# Mutations in a minibinder against a cyclic nucleotide-binding domain-containing protein

The target was a cyclic nucleotide-binding domain-containing protein from a Deltaproteobacteria bacterium.

Target sequence: MRSAAARKQPEAAGQYDAAVERRVEYLRSVSLFDEIAADHDALYYFASIMEDRAYEPGVDILTEGSASSEMFILMTGTASVFKKTPEGDAFRVAILKSEAHAFFGEGGLIHDEVKTATITSDTACHCLVLSRKAFQDFGDRHPEWALPFYRRIAASVLTRLRKANDDMMVLYKALVSEIRGH

Starting binder sequence: SKRRRLMRTLTRAAIQLLLAAAIAPQPGGADDKEVAEEIIEKLTEAIEEAKDDPPIQRALIAQRRIVRKFKAR

Co-folded model of the target and the binder:
């Protein structure tokens, strides 16, 4: 739809909100937005539907086993990814840094997703948060901008699946090498 | 005891690496290389402590080699 009626901030007003513009500059570097990164209006509308959330150090932003319908983009700070064994022991398996433009929970935009890891702030963290409801409403108004984003989510899931398979094969080969190298 | 502590270090390193492999990278910048390096450092310290227990020292060295291959992937 080329009608301006669906836009949150009309272009006819000739100005953009400075706070939202700062979000836009950060989003250009987040890989989920790669296909629309050159479209300032698309990024601006996308940024305008997000919320700011702050977390003190040592807080669980997401908890393994919970359901969530929100995606998070880490704008400042560092967080750790933990997985638990059935016995309850927690292990750090990855680090998320704002310098790497980290994001997580994007599967929650598709449907309810049981989280497979806990994300805990290591420092004070500031996140941009996008709800599935807000994203669906945005997509109803701007399917031409939402479609590229859905494509990037699908690519992320496929990349994650391939990496998990490849990593297990690396571990298998390393283990076999140690057994045979006796 | 020292032997029990070293065995726990070995077991935890192996479990941590397995769990790291089981979690797909978070899109946009999850860093499991730094986690692998931290595991290598812990194992390296344990290898030094195990100088007087060659069977345990050999197991720790083997595990460190596995983690190094994972990091280099």
């Amino acid at each position: 739809m080329r009608s301006a009626a669906a836009r949150k901030q009309p272009e006819a007003a000739g100005q953009y909100d400075a706070a939202v513009e700062r979000r836009v500059e950060y989003l250009r570097s987040v890989s989920l937005f790669d296909e629309i990164a050159a479209d300032h209006d698309a990024l601006y509308y996308f940024a305008s539907i997000m919320e700011d959330r702050a977390y003190e150090p040592g807080v669980d932003i997401l908890t393994e086993g919970s359901a969530s319908s929100e995606m998070f983009i880490l704008m400042t700070g560092t967080a750790s990814v933990f997985k638990k064994t059935p016995e309850g022991d927690a292990f750090r398996v990855a680090i998320l840094k704002s310098e790497a433009h980290a994001f997580f929970g994007e599967g929650g935009l598709i449907h309810d997703e049981v989280k497979t890891a806990t994300i805990t702030s290591d420092t004070a963290c500031h996140c941009l948060v996008l709800s599935r409801k807000a994203f669906q409403d945005f997509g109803d108004r701007h399917p031409e901008w939402a479609l590229p984003f859905y494509r990037r989510i699908a690519a992320s899931v496929l990349t994650r699946l391939r990496k998990a398979n490849d990593d297990m094969m690396v571990l298998y080969k390393a283990l076999v090498s140690e057994i045979r190298g006796h | 005891s020292k032997r029990r502590r070293l065995m726990r270090t070995l077991t935890r390193a192996a479990i941590q690496l397995l769990l790291a492999a089981a979690i797909a990278p978070q899109p946009g910048g999850a860093d499991d290389k730094e986690v692998a390096e931290e595991i290598i450092e812990k194992l390296t310290e344990a290898i030094e402590e195990a100088k007087d227990d060659p069977p345990i020292q050999r197991a720790l060295i083997a595990q460190r080699r596995i983690v190094r291959k994972f990091k280099a992937r």

All structures and binding effects reported here, however plausible, were computed rather than measured.

## Helix 3 and helix 1

The first candidate carried F70S in binder helix 3, where F70 lay against target D167 and L171. Its predicted association with the target was strongly disfavored relative to the starting design, which remained the incumbent. The candidate could not be placed reliably on the target, so its contacts were unknown. Serine presumably removed nonpolar bulk needed by the interface or the binder's own fold.

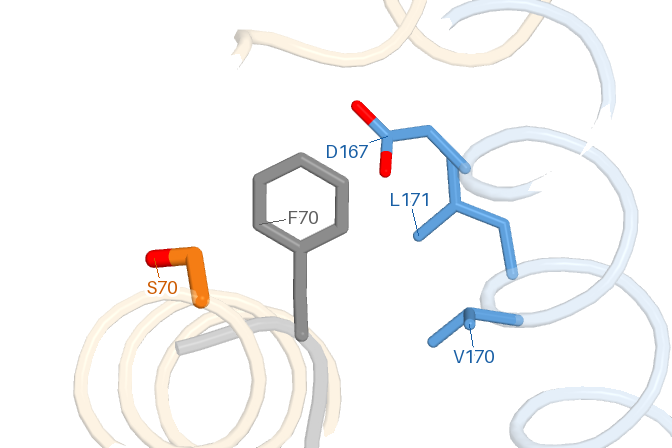
F70S overlaid on the earlier pose, with the old side chain in gray, the new one in orange, and target D167, V170 and L171 in blue. In every panel, a dashed line is a polar contact in that particular model; only those that persist from model to model count as bonds in the text.

A20I enlarged a helix 1 residue that touched V93 on a target strand. With this mutation, the target was predicted to find the binder a tighter partner, and the candidate became the incumbent. I20 still met V93, and its branched side chain probably covered that nonpolar surface more fully than a methyl group could.

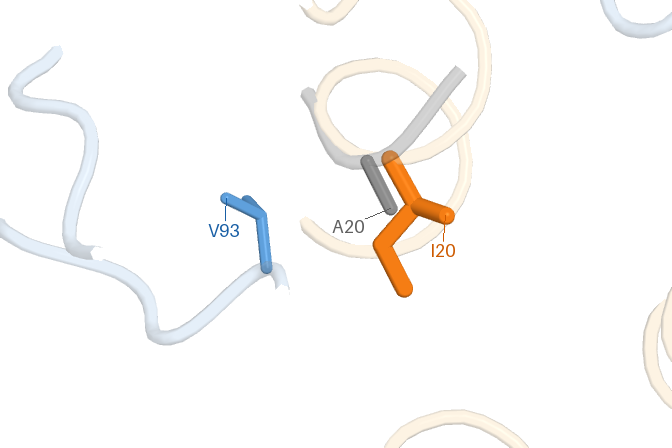
A20I beside target V93.

## The loop after helix 1 and contacts with the target helix

The next candidate combined G28P and F70Y. Binder G28, in the loop after helix 1, shared a backbone hydrogen bond with target F103, while F70 now touched target D167 and V170. In the model, the pair appeared to compromise binding, and it was dropped. P28 rested against target F103 and R160 without the hydrogen bond, and Y70 added target L171 and a hydrogen bond to D167. Binder A22 gained target M168, while binder A21 lost D167. This candidate could not separate the effects of its mutations.

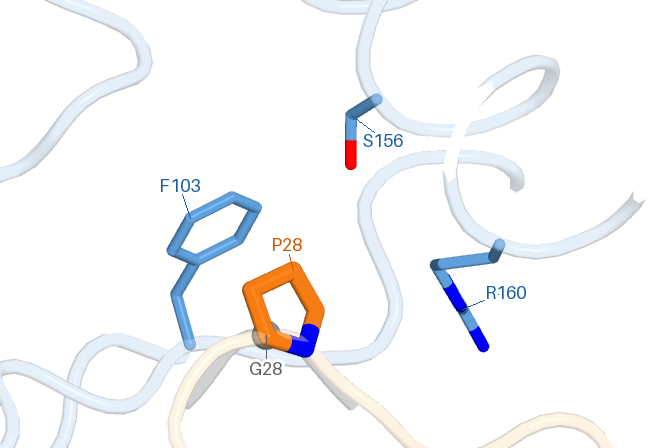
G28P with target F103, S156 and R160.

G28P was then tried alone, again replacing the glycine bonded to target F103. This form was predicted to grip the target less tightly than the incumbent and was set aside. P28 again touched target F103 and R160. Proline has no amide hydrogen to donate and restricts the backbone, and in this version of the loop its packing apparently did not repay the lost bond.

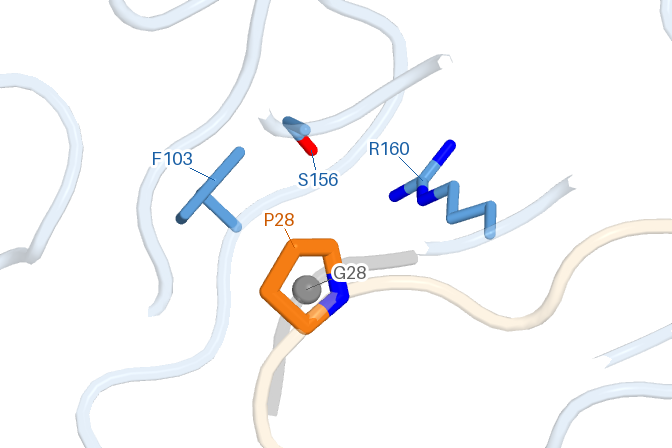
G28P near target F103, S156 and R160.

L18M and R73Y came together. L18, in helix 1, grazed target M168 and L171, while the binder's terminal R73 formed a salt bridge with target D167, touched V170 and lay near the like-charged K163. The modelled interface was plausibly far less stable, and neither mutation was kept. No dependable bound arrangement emerged. Removing the positive charge opposite D167 was one possible cause, although methionine could also have disturbed the packing of helix 1.

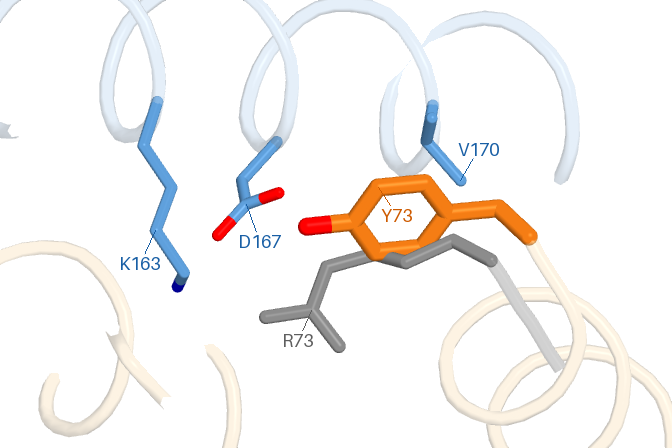
R73Y overlaid on the earlier pose, with target K163, D167 and V170.

P27Y changed a binder loop residue that sat against target L96 and F104. The computed association was favored over the incumbent's, and P27Y was carried forward with A20I. Y27 kept both contacts and reached target V81 and I119, suggesting that its aromatic ring filled a hydrophobic pocket that proline had only partly occupied. Elsewhere, binder R12 and D31 gained salt bridges to target D89 and K97, respectively. Binder P25 also met target A164, while binder A21 eased away from target D167.

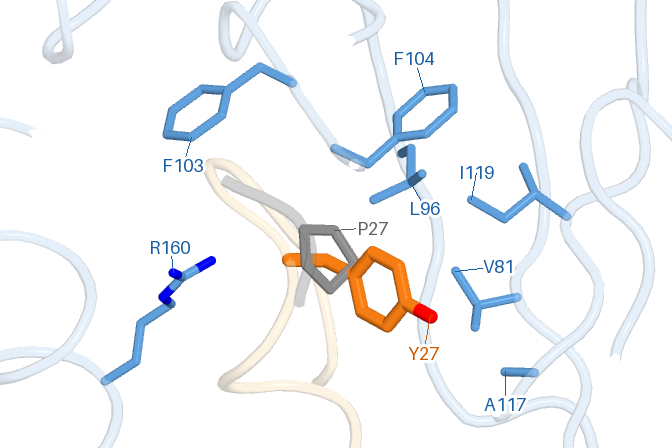
P27Y among target V81, L96, F103, F104, A117, I119 and R160.

## The end of helix 1

A21V was paired with Q26L. Binder A21 made only glancing contact with target A164, D167 and M168, and the backbone of binder Q26 formed a hydrogen bond with target R160. The target was predicted to find this candidate an essentially unchanged partner, so the incumbent stayed. V21 sat more fully against D167 and M168, L26 retained the backbone bond, and binder P25 gained contact with R160. The added packing brought no evident net benefit.

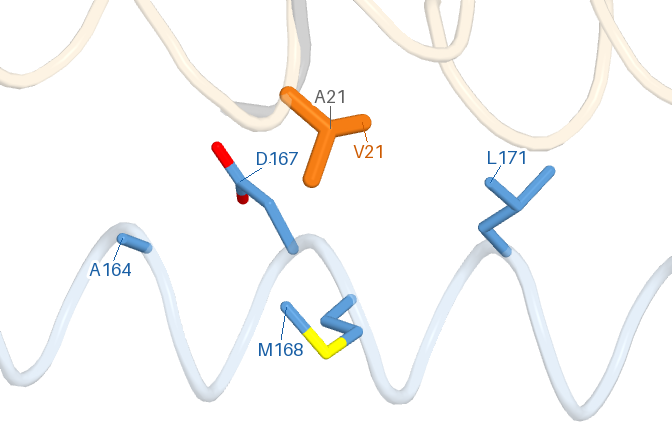
A21V with target A164, D167, M168 and L171.

A24L put a larger side chain where the binder's alanine just brushed target V93 and A94. The mutation appeared to weaken computed binding and was discarded. L24 settled against A94, and binder P25 contacted target R160, taking over the backbone hydrogen bond from Q26. Binder D31 and D32 lost their respective salt bridges with target K97 and K163. Making room for leucine probably shifted the neighboring segment at the expense of those charge pairs.

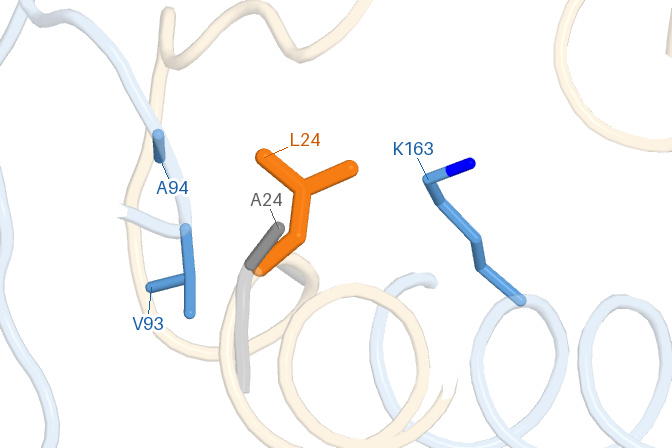
A24L with target V93, A94 and K163.

## Helix 3 and the region around the loop

F70Y was tested alone, adding a hydroxyl to a binder ring that touched target D167 in the incumbent. This form was expected to grip the target about as tightly and was not adopted. Y70 contacted target D167 and V170, while binder D32 lost its salt bridge to target K163. The gain and the loss may have offset each other.

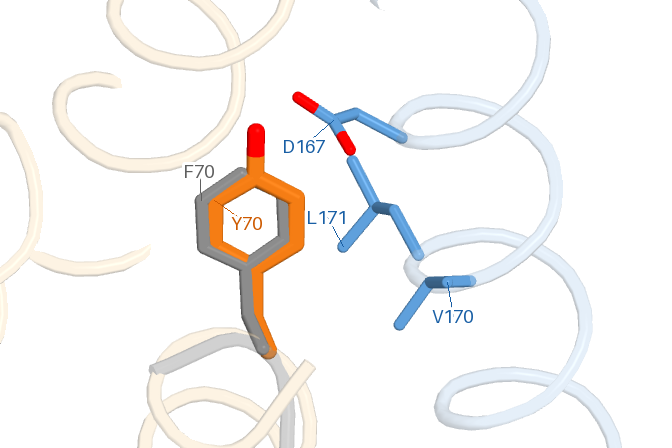
F70Y with target D167, V170 and L171.

Q26L, also alone, replaced the binder glutamine whose backbone bonded to target R160. The predicted interface was plausibly as stable as before, and glutamine was retained. L26 made the same bond, which probably explained the tolerance, since a main-chain interaction need not depend on the side chain.

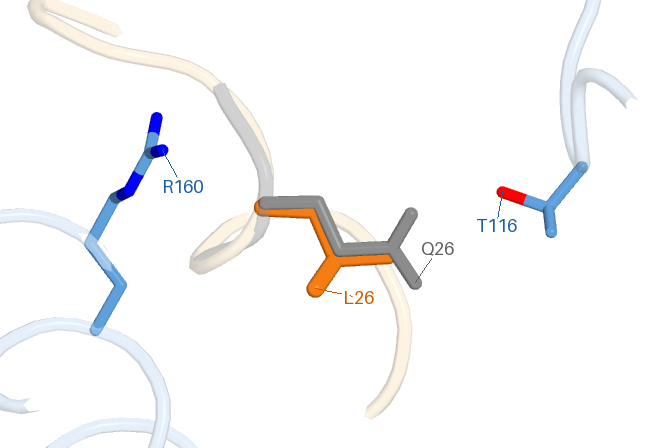
Q26L with target T116 and R160.

G28P and F70Y were then combined on the incumbent containing Y27. Binder G28 still shared its backbone bond with target F103, and F70 touched target D167. Predicted association was favored over the incumbent's, and both mutations were carried forward. P28 exchanged the hydrogen bond for contact with target F103 and R160, while Y70 lay across target D167, V170 and L171.

The same pair had fared worse earlier, on a binder that differed only at position 27. Y27 may have anchored the loop in a shape that suited proline at 28, whereas consecutive prolines did not. Because G28P was never tried alone alongside Y27, the gain could be assigned only to the pair.

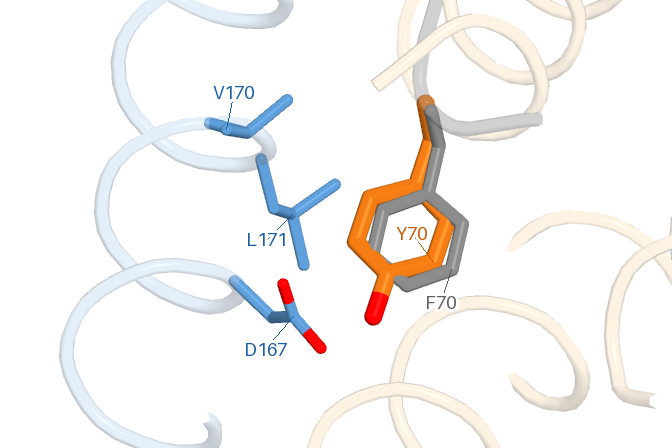
F70Y beside target D167, V170 and L171.

## The strand-facing side of helix 1 and the binder's C-terminal end

L19I and R73K were both chemically conservative. Binder L19 touched target K83 and F91, and R73 lay along target D167 and V170, forming a salt bridge with the former. The target was predicted to find this candidate a looser partner, and the incumbent stood. I19 added target V93 and K73 preserved the arginine's contacts, but binder Y70 lost target V170 and L171. That loss may have mattered most, though it could not be traced to either mutation.

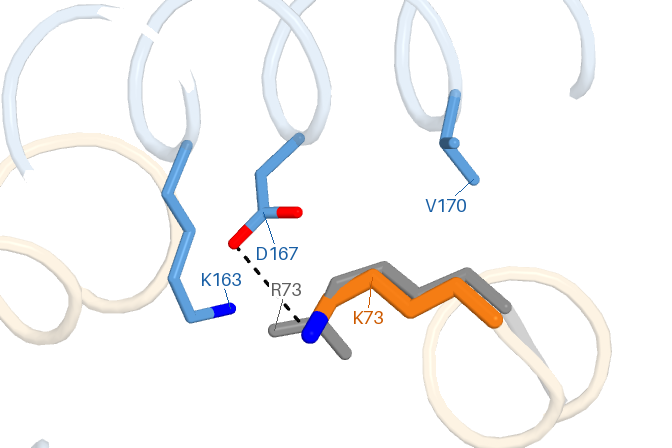
R73K with target K163, D167 and V170.

R12F and I20K both altered helix 1. Binder R12 formed a salt bridge with target D89 and leaned on F91, while I20 covered target V93. In the prediction, the pair appeared to compromise binding severely, and it was rejected. F12 touched D89 and F91 without the salt bridge, K20 stayed against V93, and binder P25 lost target K163. Removing a charge pair and placing a charge against a nonpolar surface were both likely costs, of unknown relative size.

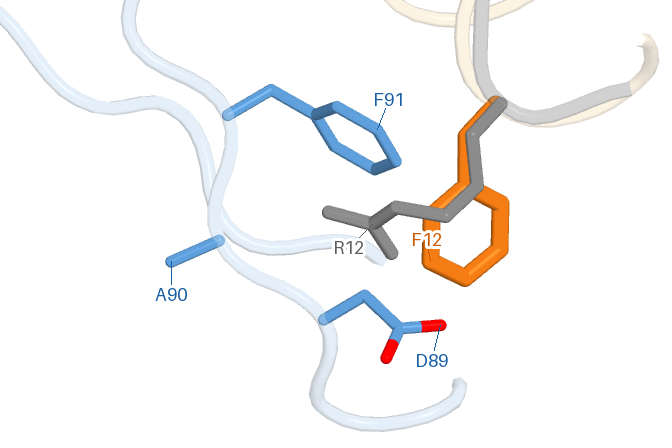
R12F with target D89, A90 and F91.

I66V shortened a helix 3 side chain that contacted target A174, L175 and E178. This form was computed to hold the target about as tightly as the incumbent, which kept its isoleucine. V66 reached the same residues, suggesting that the extra carbon contributed little.

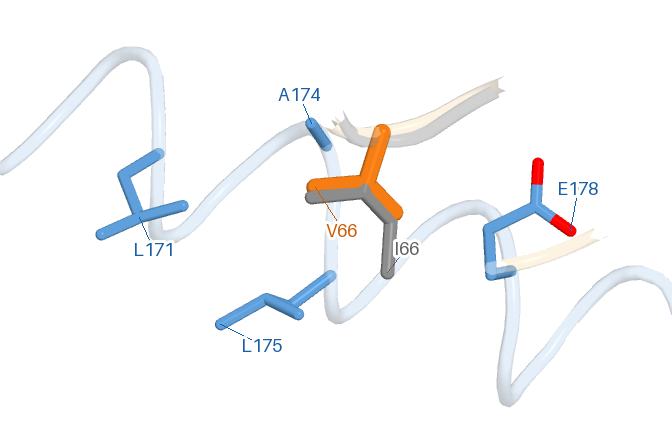
I66V with target L171, A174, L175 and E178.

R73E reversed the charge of the binder residue that paired with target D167, touched V170 and lay near K163. The modelled interface was plausibly less stable, and the mutation was not kept. E73 retained only a slight contact with V170. Glutamate could not pair with the acidic D167, and any relief of repulsion from K163 apparently failed to compensate.

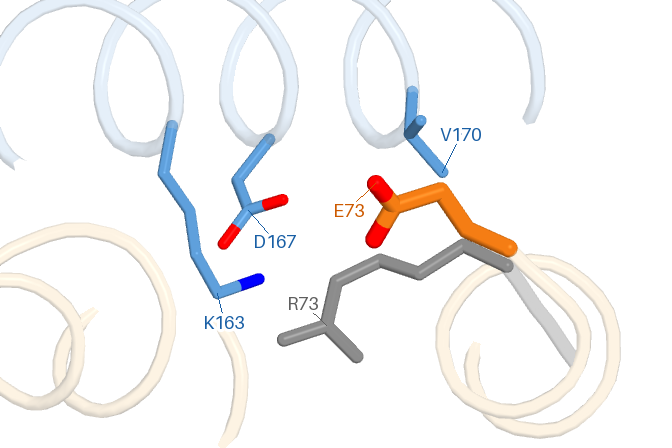
R73E with target K163, D167 and V170.

## The interface as a whole

The best design carried A20I, P27Y, G28P and F70Y, and its predicted binding was far better than that of the starting design.

Final binder sequence: SKRRRLMRTLTRAAIQLLLIAAIAPQYPGADDKEVAEEIIEKLTEAIEEAKDDPPIQRALIAQRRIVRKYKAR

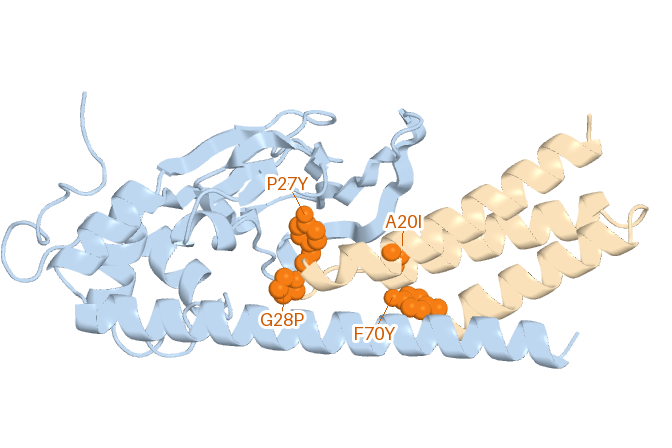
The final complex, with the target in pale blue, the binder in pale orange and the side chains that differ from the start as orange spheres.

The predictions favored fuller coverage of particular nonpolar surfaces. The clearest preferences were isoleucine at binder position 20, against target V93, and tyrosine at 27, among target V81, L96, F104 and I119. With Y27 present, proline at 28 and tyrosine at 70 were favored together. Position 70 accommodated either aromatic residue tried against the target helix, and arginine was the preferred residue at 73, opposite target D167.

The final model also placed binder I15, Q16, L19, I23 and V35 along the target strand spanning F91 to I95. Salt bridges joined binder R12 to target D89, binder D31 and E34 to target K97, binder E38 to target R92, and binder R65 to target E178. None of these positions was varied alone, so their importance was inferred mainly from the structure. Leucine at binder position 26 and valine at 66 were tolerated without predicted gain.

The predictions disfavored serine at binder position 70, leucine's bulk at 24, a negative charge at 73 and consecutive prolines at 27 and 28. They also disfavored the pairs R12F with I20K, L18M with R73Y, and L19I with R73K. Overall, they favored added nonpolar contact that preserved the surrounding salt bridges, with each loop residue judged together with its neighbors.